The binder covers a surface formed by two stretches of target strand and the loops beside them, where aromatic and aliphatic side chains sit next to backbone groups available for hydrogen bonding. The target is argininosuccinate lyase from an Ignavibacteria bacterium, possibly just one domain of it, and the binder is a 120-residue nanobody. All structures and binding outcomes here are computational predictions, and none has been measured.

Target sequence: MKKAFYLAVFAVLFFAASQEVSAQAAQDFTLVNQTGVSIYQLHVSPSDTKMWGDDVLASGVLNSGTQTGIVFSPANEVCLYDIKVTDKDGSSLYWTGVDLCKYAEITLYYDFDKAEGTATFK

Starting nanobody: QVQLQESGGGLVQAGGSLRLSCAASGSISSLNIVGWYRQAPGKQRELVAHSYSDGSTDYADSVKGRFTISRDNAKNTVYLQMNSLKPEDTAVYYCNAVRRISPNSGIEYWGQGTQVTVSS

Folding the sequences together gives this model.
């Protein structure tokens, strides 16, 4: 049964392929702080959860003019995330529905005259 | 930068009333959502009321019919009228505001809180 033997070989290859590291690097991103203030909290949560998770920076601070890598746990299929950064006074900038499977670098800006935050996604 | 400052908290007997005020350092007409949250000791902060720029409001079930949120854009002030107060309304009350920059982004502001204590 040549077709049955070929099918068994294909099934083994499919199992081996499913063990490859999936899209962990796809959701990983660099956050670049160009706002002019330090970021004391960073929240990154799937857009469909309606809740913010824990502060990803923990006790760390992301100073203006610096950057950090955000690394995700085991790969998943979720691409859309909400992102919130909070300063020392408790004020936050947020973006919803960010496709972290498409973008790997997020740069944050803040215009103090207009009181507006903006971001670029690459 | 918008700064929010609450006032009007204090001690009140059950069944009484208080009016909280939240003064904003900038125009509240640009704030898409203004609201009140509260946090009792040992509990998570919870929504009390939202006022949206389109005039609609939302209330937590526990305060519906007793509390009323309102805006005064000319005074850059948000109010929370609290009637028929109960001991379980005891909490620190926080003013909150959101300015939407785009459908998918914005800025959130918090006040420092005002204590409301309802004695039995």
């Amino acid at each position: 049964m040549k077709k049955a033997f070929y099918l068994a070989v294909f099934a083994v290859l499919f199992f081996a392929a499913s063990q490859e590291v999936s899209a962990q690097a796809a959701q990983d991103f660099t956050l670049v702080n160009q706002t002019g203030v330090s970021i004391y909290q960073l929240h990154v949560s799937p857009s469909d959860t309606k809740m913010w998770g824990d502060d990803v920076l923990a006790s760390g601070v992301l100073n203006s003019g610096t950057q950090t890598g955000i690394v995700f746990s085991p790969a998943n299929e979720v691409c859309l995330y909400d992102i919130k950064v909070t300063d020392k006074d408790g004020s936050s900038l947020y973006w919803t529905g960010v496709d972290l499977c498409k973008y790997a670098e997020i740069t944050l800006y803040y215009d103090f005259d207009k009181a507006e935050g903006t971001a670029t996604f690459k | 930068q918008v700064q929010l400052q609450e006032s009007g908290g204090g001690l009140v007997q059950a069944g009484g009333s208080l009016r909280l005020s939240c003064a904003a350092s900038g125009s509240i007409s640009s704030l898409n959502i203004v609201g009140w949250y509260r946090q009792a000791p040992g509990k998570q902060r919870e929504l009390v009321a939202h006022s949206y720029s389109d005039g609609s409001t939302d209330y937590a079930d526990s305060v519906k019919g007793r509390f009323t949120i309102s805006r005064d854009n000319a005074k850059n002030t948000v109010y929370l009228q609290m009637n028929s107060l109960k001991p379980e309304d005891t909490a620190v009350y926080y003013c909150n505001a959101v300015r939407r920059i785009s459908p998918n982004s914005g800025i959130e502001y918090w006040g420092q809180g005002t204590q409301v204590t309802v004695s039995s």

Residues are numbered sequentially along each chain, without an antibody scheme. At the start, the binder's CDR3 loop makes the contacts. Its N104, G106 and E108 pair backbone to backbone with target T96, Y94 and S92, much like an added strand. Every change is in the binder, and each design is compared with its parent, the best design up to that point.

Problem: Would S105L+E108N, both in CDR3, be considered affinity-maturing?

Solution: No, predicted affinity erodes sharply. In the parent, S105 rests against target W95 and E108 pairs with the backbone of target S92. The new design cannot be placed reliably on the target, and the effects of the two changes cannot be separated.

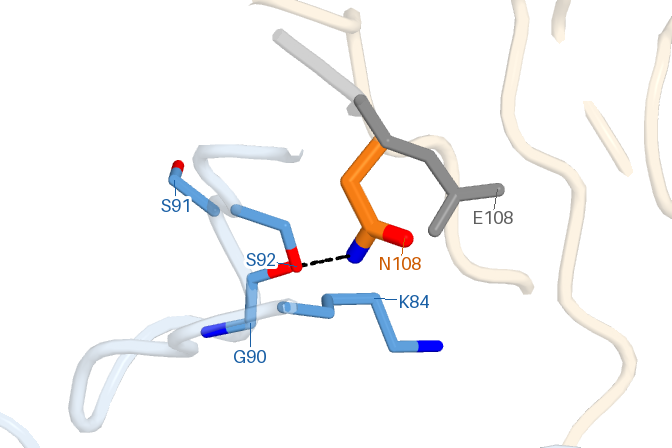
E108N beside target K84, G90, S91 and S92, with the old side chain gray, the new one orange and target residues blue. In every panel, a dashed line is a polar contact in that particular model; the text follows the consensus of the predictions, so the two can differ.

Problem: Could I107G, in CDR3, cost the binder some of its grip?

Solution: No, the predicted grip tightens, and this design becomes the parent. Isoleucine lies against target L93, whereas glycine only grazes target S92, L93 and Y94. Binder V98 loses contact with target Y94, but binder Q1 and V2 gain backbone hydrogen bonds to target Y110. Removing the side chain may let the rest of the nanobody settle more favourably.

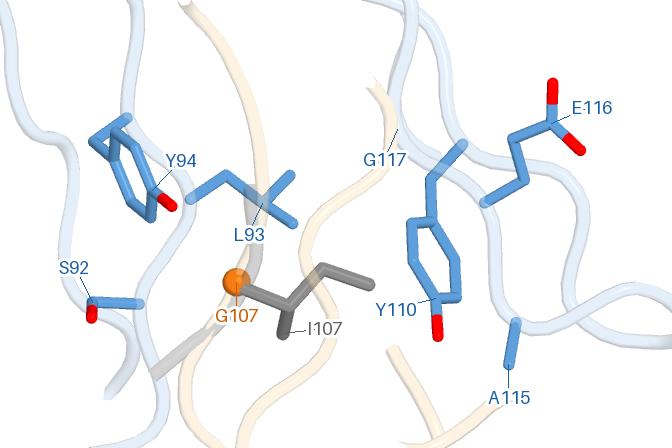
I107G among target S92 to Y94, Y110 and A115 to G117.

Problem: Compared with the parent, does the G107L version have improved binding?

Solution: No, predicted binding declines. Leucine presses on target L93 and Y110, and binder V98 regains target Y94. However, binder V2 loses its contacts with target Y110 and A115, and binder Y109 loses its hydrogen bond to the target A115 backbone. Local packing seems to come at the expense of contacts elsewhere.

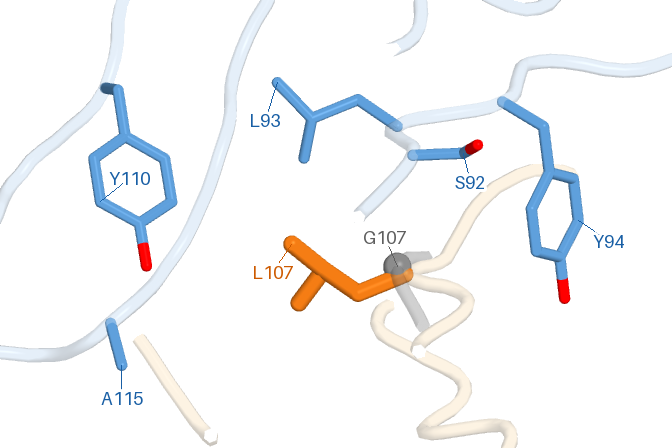
G107L with target S92 to Y94, Y110 and A115.

Problem: Does G106V+Y109V, in CDR3, improve binding, or is it a liability?

Solution: It is a severe predicted liability, leaving no dependable bound arrangement. The parent's G106 pairs with the target Y94 backbone, while Y109 touches target L93 and hydrogen-bonds to the target A115 backbone. Valine could crowd the first site and lacks tyrosine's reach and hydroxyl at the second, so either change may be responsible.

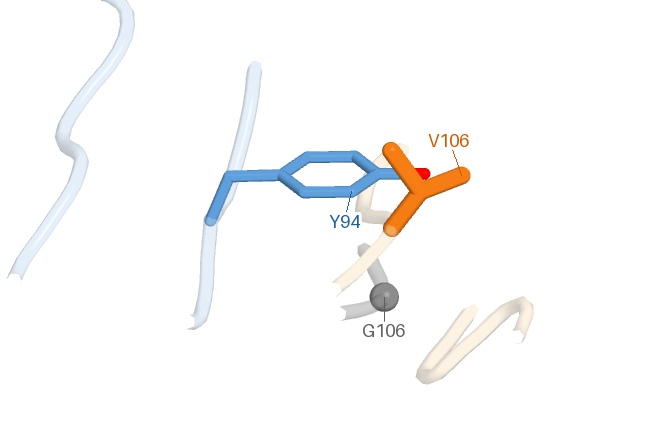
G106V near target Y94, with the variant laid onto the parent's pose.

Problem: Is S105T+G107Y, in CDR3, favourable for binding the target?

Solution: No, it is predicted to be unfavourable. Threonine keeps serine's contact with target W95, and tyrosine reaches target L93 and hydrogen-bonds to the target G117 backbone. The binder shifts, its E108 gaining a salt bridge with target K84 while its Q1 and V2 let go of target Y110. Attractive new contacts need not add up to a better interface.

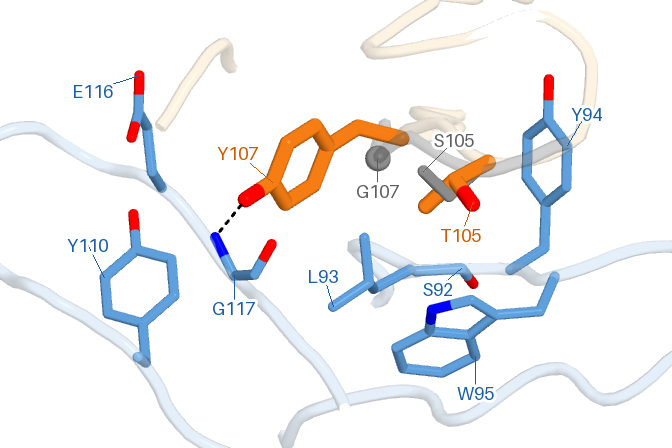
S105T+G107Y with target S92 to W95, Y110, E116 and G117.

Problem: Where does the CDR3 pair I101A+G106K belong: stronger binder, weaker binder or no change?

Solution: A much weaker binder is predicted, with no trustworthy placement on the target. The parent's I101 leans on target E116 and G117, and G106 pairs with target Y94. Alanine offers less packing surface, and lysine puts a long, charged side chain into the paired stretch. Either could matter.

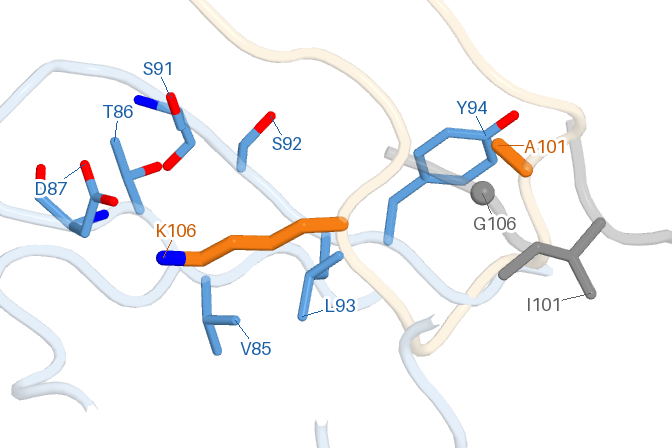
I101A+G106K laid onto the parent's pose, near target V85 to D87 and S91 to Y94.

Problem: Would R99K+I101V, in CDR3, count as affinity-maturing?

Solution: Yes, predicted affinity matures, and both changes are carried forward. Lysine keeps arginine's salt bridge with target E116 and its hydrogen bond to the target K114 backbone, though not the bond to target A115. Valine still touches target E116 but no longer G117, and binder Q1 stops packing against target Y110. These contacts do not explain the gain, and neither change can take the credit alone.

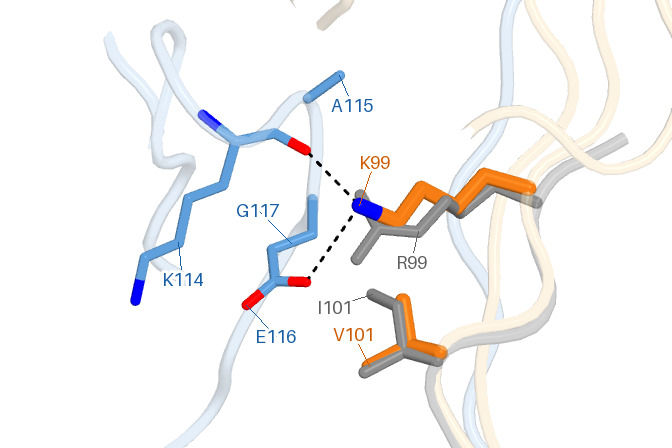
R99K+I101V beside target K114, A115, E116 and G117.

Problem: Could L31F, in CDR1, loosen the binder's hold on the target?

Solution: No, the modelled hold tightens, making this the new parent. Leucine has no steady target contact, whereas phenylalanine lies against target A115. The aromatic ring plausibly reaches far enough to cover this small nonpolar patch.

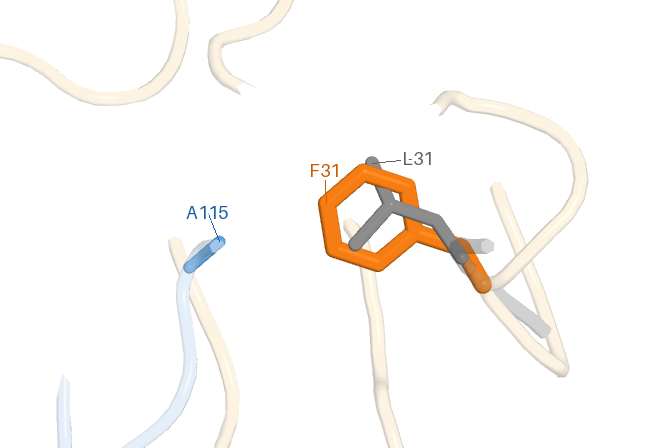
L31F beside target A115.

Problem: Set against the parent, does the F31W version bind better?

Solution: No, computed binding declines, so F31 stays. Tryptophan fails to keep this CDR1 position in steady contact with target A115, and binder Y109 also stops packing there. With leucine and tryptophan both missing the contact, the site appears to select for shape more than for hydrophobic bulk.

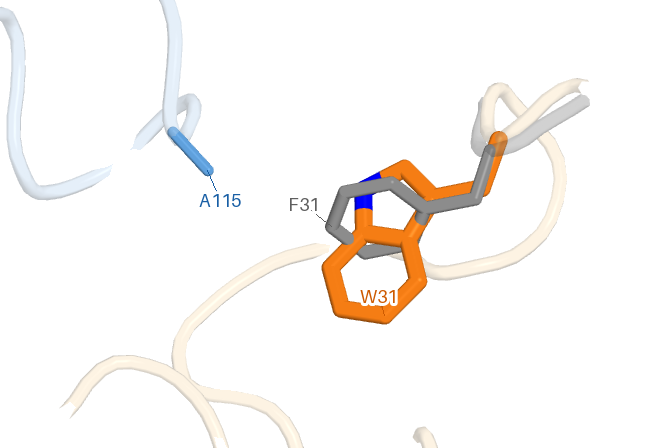
F31W beside target A115.

Problem: Is G26L+S105G, spanning CDR1 and CDR3, an improvement or a liability?

Solution: It is predicted to be a large liability. Position 26 trades a backbone hydrogen bond with target D113 for packing against target A115, while glycine at 105 only brushes target Y94 and W95. Binder F31 and Y109 lose their packing against target A115, although binder V2 gains some. Leucine may compete for that patch, but the missing serine could matter too.

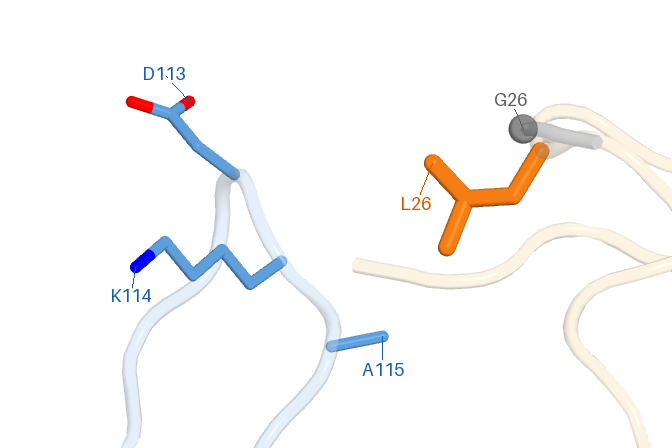
G26L near target D113, K114 and A115, with the parent laid onto the new pose.

Problem: Would you call S105W, in CDR3, a favourable change?

Solution: No, the prediction is strongly unfavourable. Tryptophan retains the contact with target W95 and extends to target E116, G117 and T118, while binder Y109 loses its packing against target A115. The large ring touches more of the target than serine does, but it may disturb the seating of the loop.

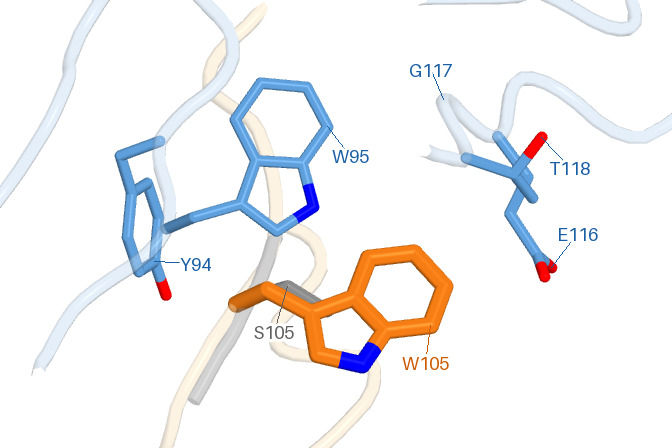
S105W among target Y94, W95 and E116 to T118.

Problem: Which bin fits S30R+G107A, in CDR1 and CDR3: stronger, weaker or unchanged?

Solution: Predicted binding is far weaker. Serine 30 has no steady contact, and arginine only skims target K114. Alanine, like glycine, hardly meets target S92 to Y94. Elsewhere, binder Y109 moves from target L93 and Y110 to target S91, and binder F31 leaves target A115. This lost aromatic packing may account for the decline.

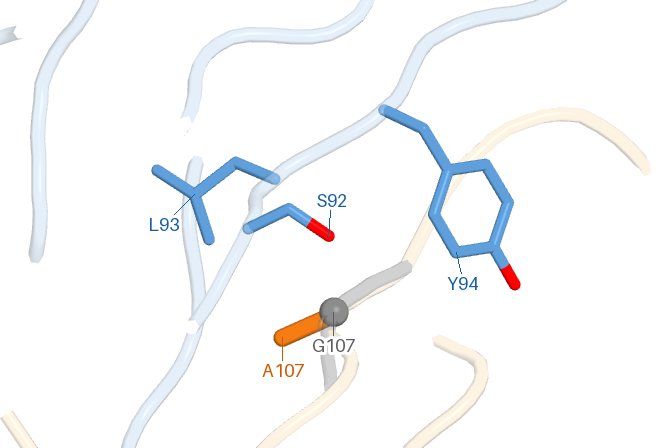
G107A beside target S92, L93 and Y94.

Problem: Would D54T+G107A, in CDR2 and CDR3, mature the binder's affinity?

Solution: No, predicted affinity erodes greatly. Position 54 has no steady target contact before or after, and alanine again only grazes the target strand. Binder Y109 and F31 lose the same packing as in the previous design. The shared G107A is therefore the likely cause, although it is not tested alone. Even a methyl group may be too much here.

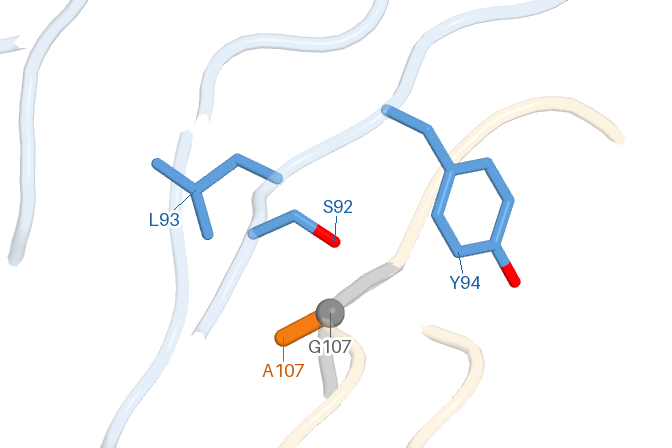
G107A with target S92, L93 and Y94.

Problem: Could G106P, in CDR3, cost the binder some grip?

Solution: Yes, the predicted grip loosens drastically, and no convincing complex emerges. Glycine pairs with the backbone of target Y94. Proline has no amide hydrogen to donate and restricts the backbone's angles, so it probably breaks the strand pairing.

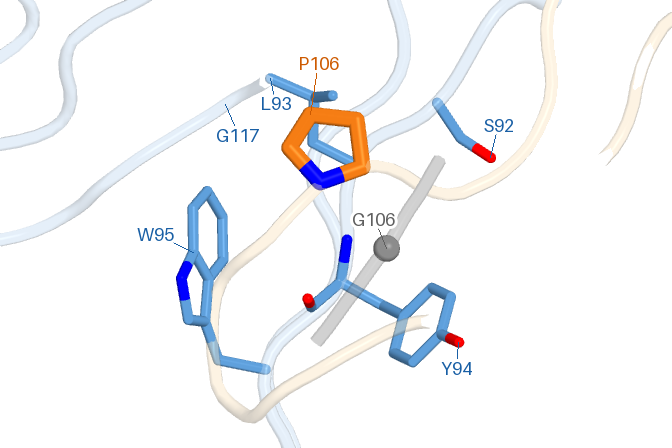
G106P laid onto the parent's pose, beside target S92 to W95 and G117.

Problem: Does G26K+V101Y, in CDR1 and CDR3, improve on the parent's binding?

Solution: No, predicted binding declines steeply. Lysine hydrogen-bonds to the target D113 backbone in place of glycine's backbone pairing. Tyrosine spreads beyond valine's contact with target E116 to target L93, G117 and the A115 backbone. Meanwhile, binder K99 loses its salt bridge with target E116, and binder F31 loses target A115. The larger residues may be displacing useful neighbours.

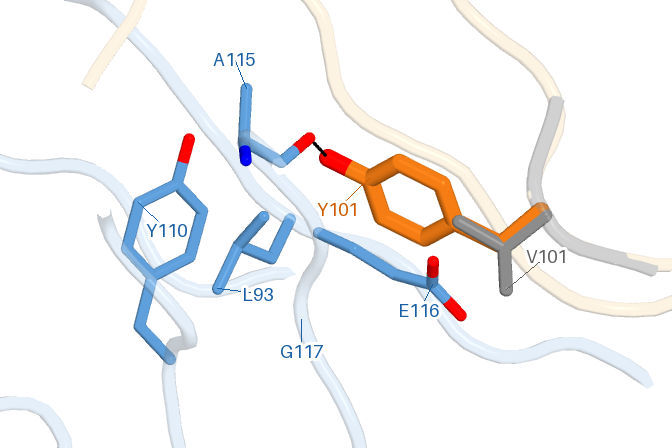
V101Y among target L93, Y110 and A115 to G117.

Problem: Does S105D, in CDR3, help binding, or is it a liability?

Solution: It is a major predicted liability, and the binder finds no reliable position. Serine sits against target W95, with target E116 in the vicinity. Aspartate's charge may be costly to bury against an aromatic ring, especially near another acid.

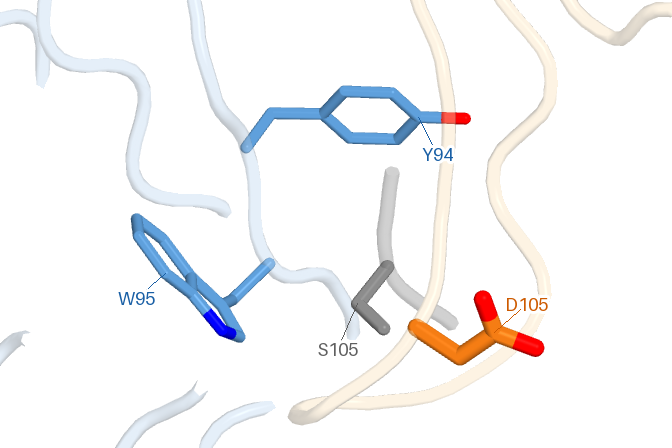
S105D beside target Y94 and W95.

Problem: Is G107Q, in CDR3, a favourable change for binding?

Solution: No, it is computed to be highly unfavourable. Where glycine makes little contact, glutamine meets target L93 and E116 and hydrogen-bonds to the backbone of target A115 and G117. Yet binder Y109 leaves target L93 and Y110, and binder F31 leaves target A115. The same losses accompany alanine, suggesting that a side chain at 107 interferes with the seating of these rings.

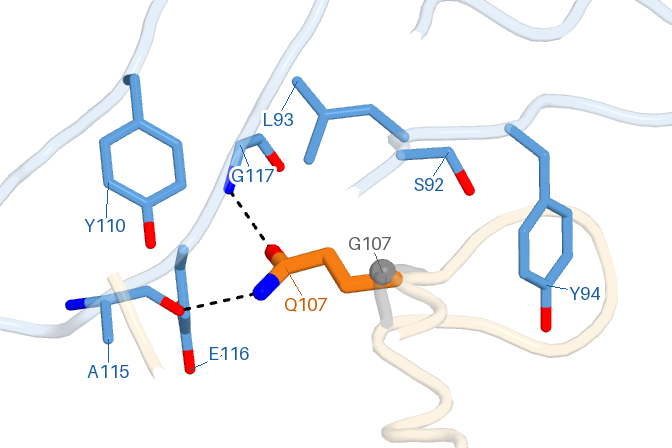
G107Q among target S92 to Y94, Y110 and A115 to G117.

Problem: How would you sort S105K+Y109L, in CDR3: stronger binder, weaker binder or no change?

Solution: A far weaker binder is expected, with no credible bound structure. The parent's S105 contacts target W95, while Y109 nestles against target L93, Y110 and A115 and hydrogen-bonds to the A115 backbone. Lysine adds length and charge, and leucine removes the ring and hydroxyl. Their separate costs are unknown.

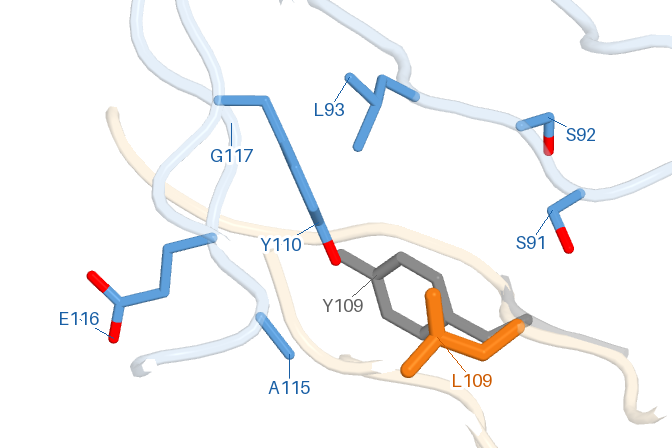
Y109L laid onto the parent's pose, among target S91 to L93, Y110 and A115 to G117.

The best design overall carries L31F+R99K+I101V+I107G. It is predicted to bind far better than the starting nanobody, and its interface is modelled with confidence.

Final sequence: QVQLQESGGGLVQAGGSLRLSCAASGSISSFNIVGWYRQAPGKQRELVAHSYSDGSTDYADSVKGRFTISRDNAKNTVYLQMNSLKPEDTAVYYCNAVKRVSPNSGGEYWGQGTQVTVSS

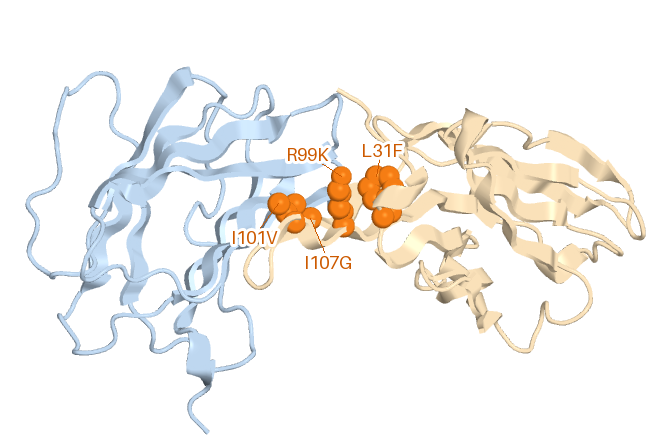
The whole final complex, with the target pale blue, the binder pale orange and the side chains that differ from the start as orange spheres.

The predictions favour a binder whose CDR3 runs along the target strand, with N104, G106 and E108 pairing with the backbone of target T96, Y94 and S92. Small residues suit the middle of that stretch: serine at 105 against target W95, and glycine at 106 and 107.

Around this core, they favour binder Y109 against target L93, Y110 and A115, and phenylalanine at 31 against target A115. Lysine at 99 together with valine at 101 supplies a positive charge and compact packing at target E116. Binder G26 pairs with the target D113 backbone, while in the framework Q1 and Q3 touch target F112 and W110 meets target G90 and S91.

The predictions argue against bulk or charge at binder position 105, proline and probably other replacements at 106, side chains at 107, and tryptophan at 31. They also disfavour new contacts that come at the price of dislodging binder F31, K99 or Y109.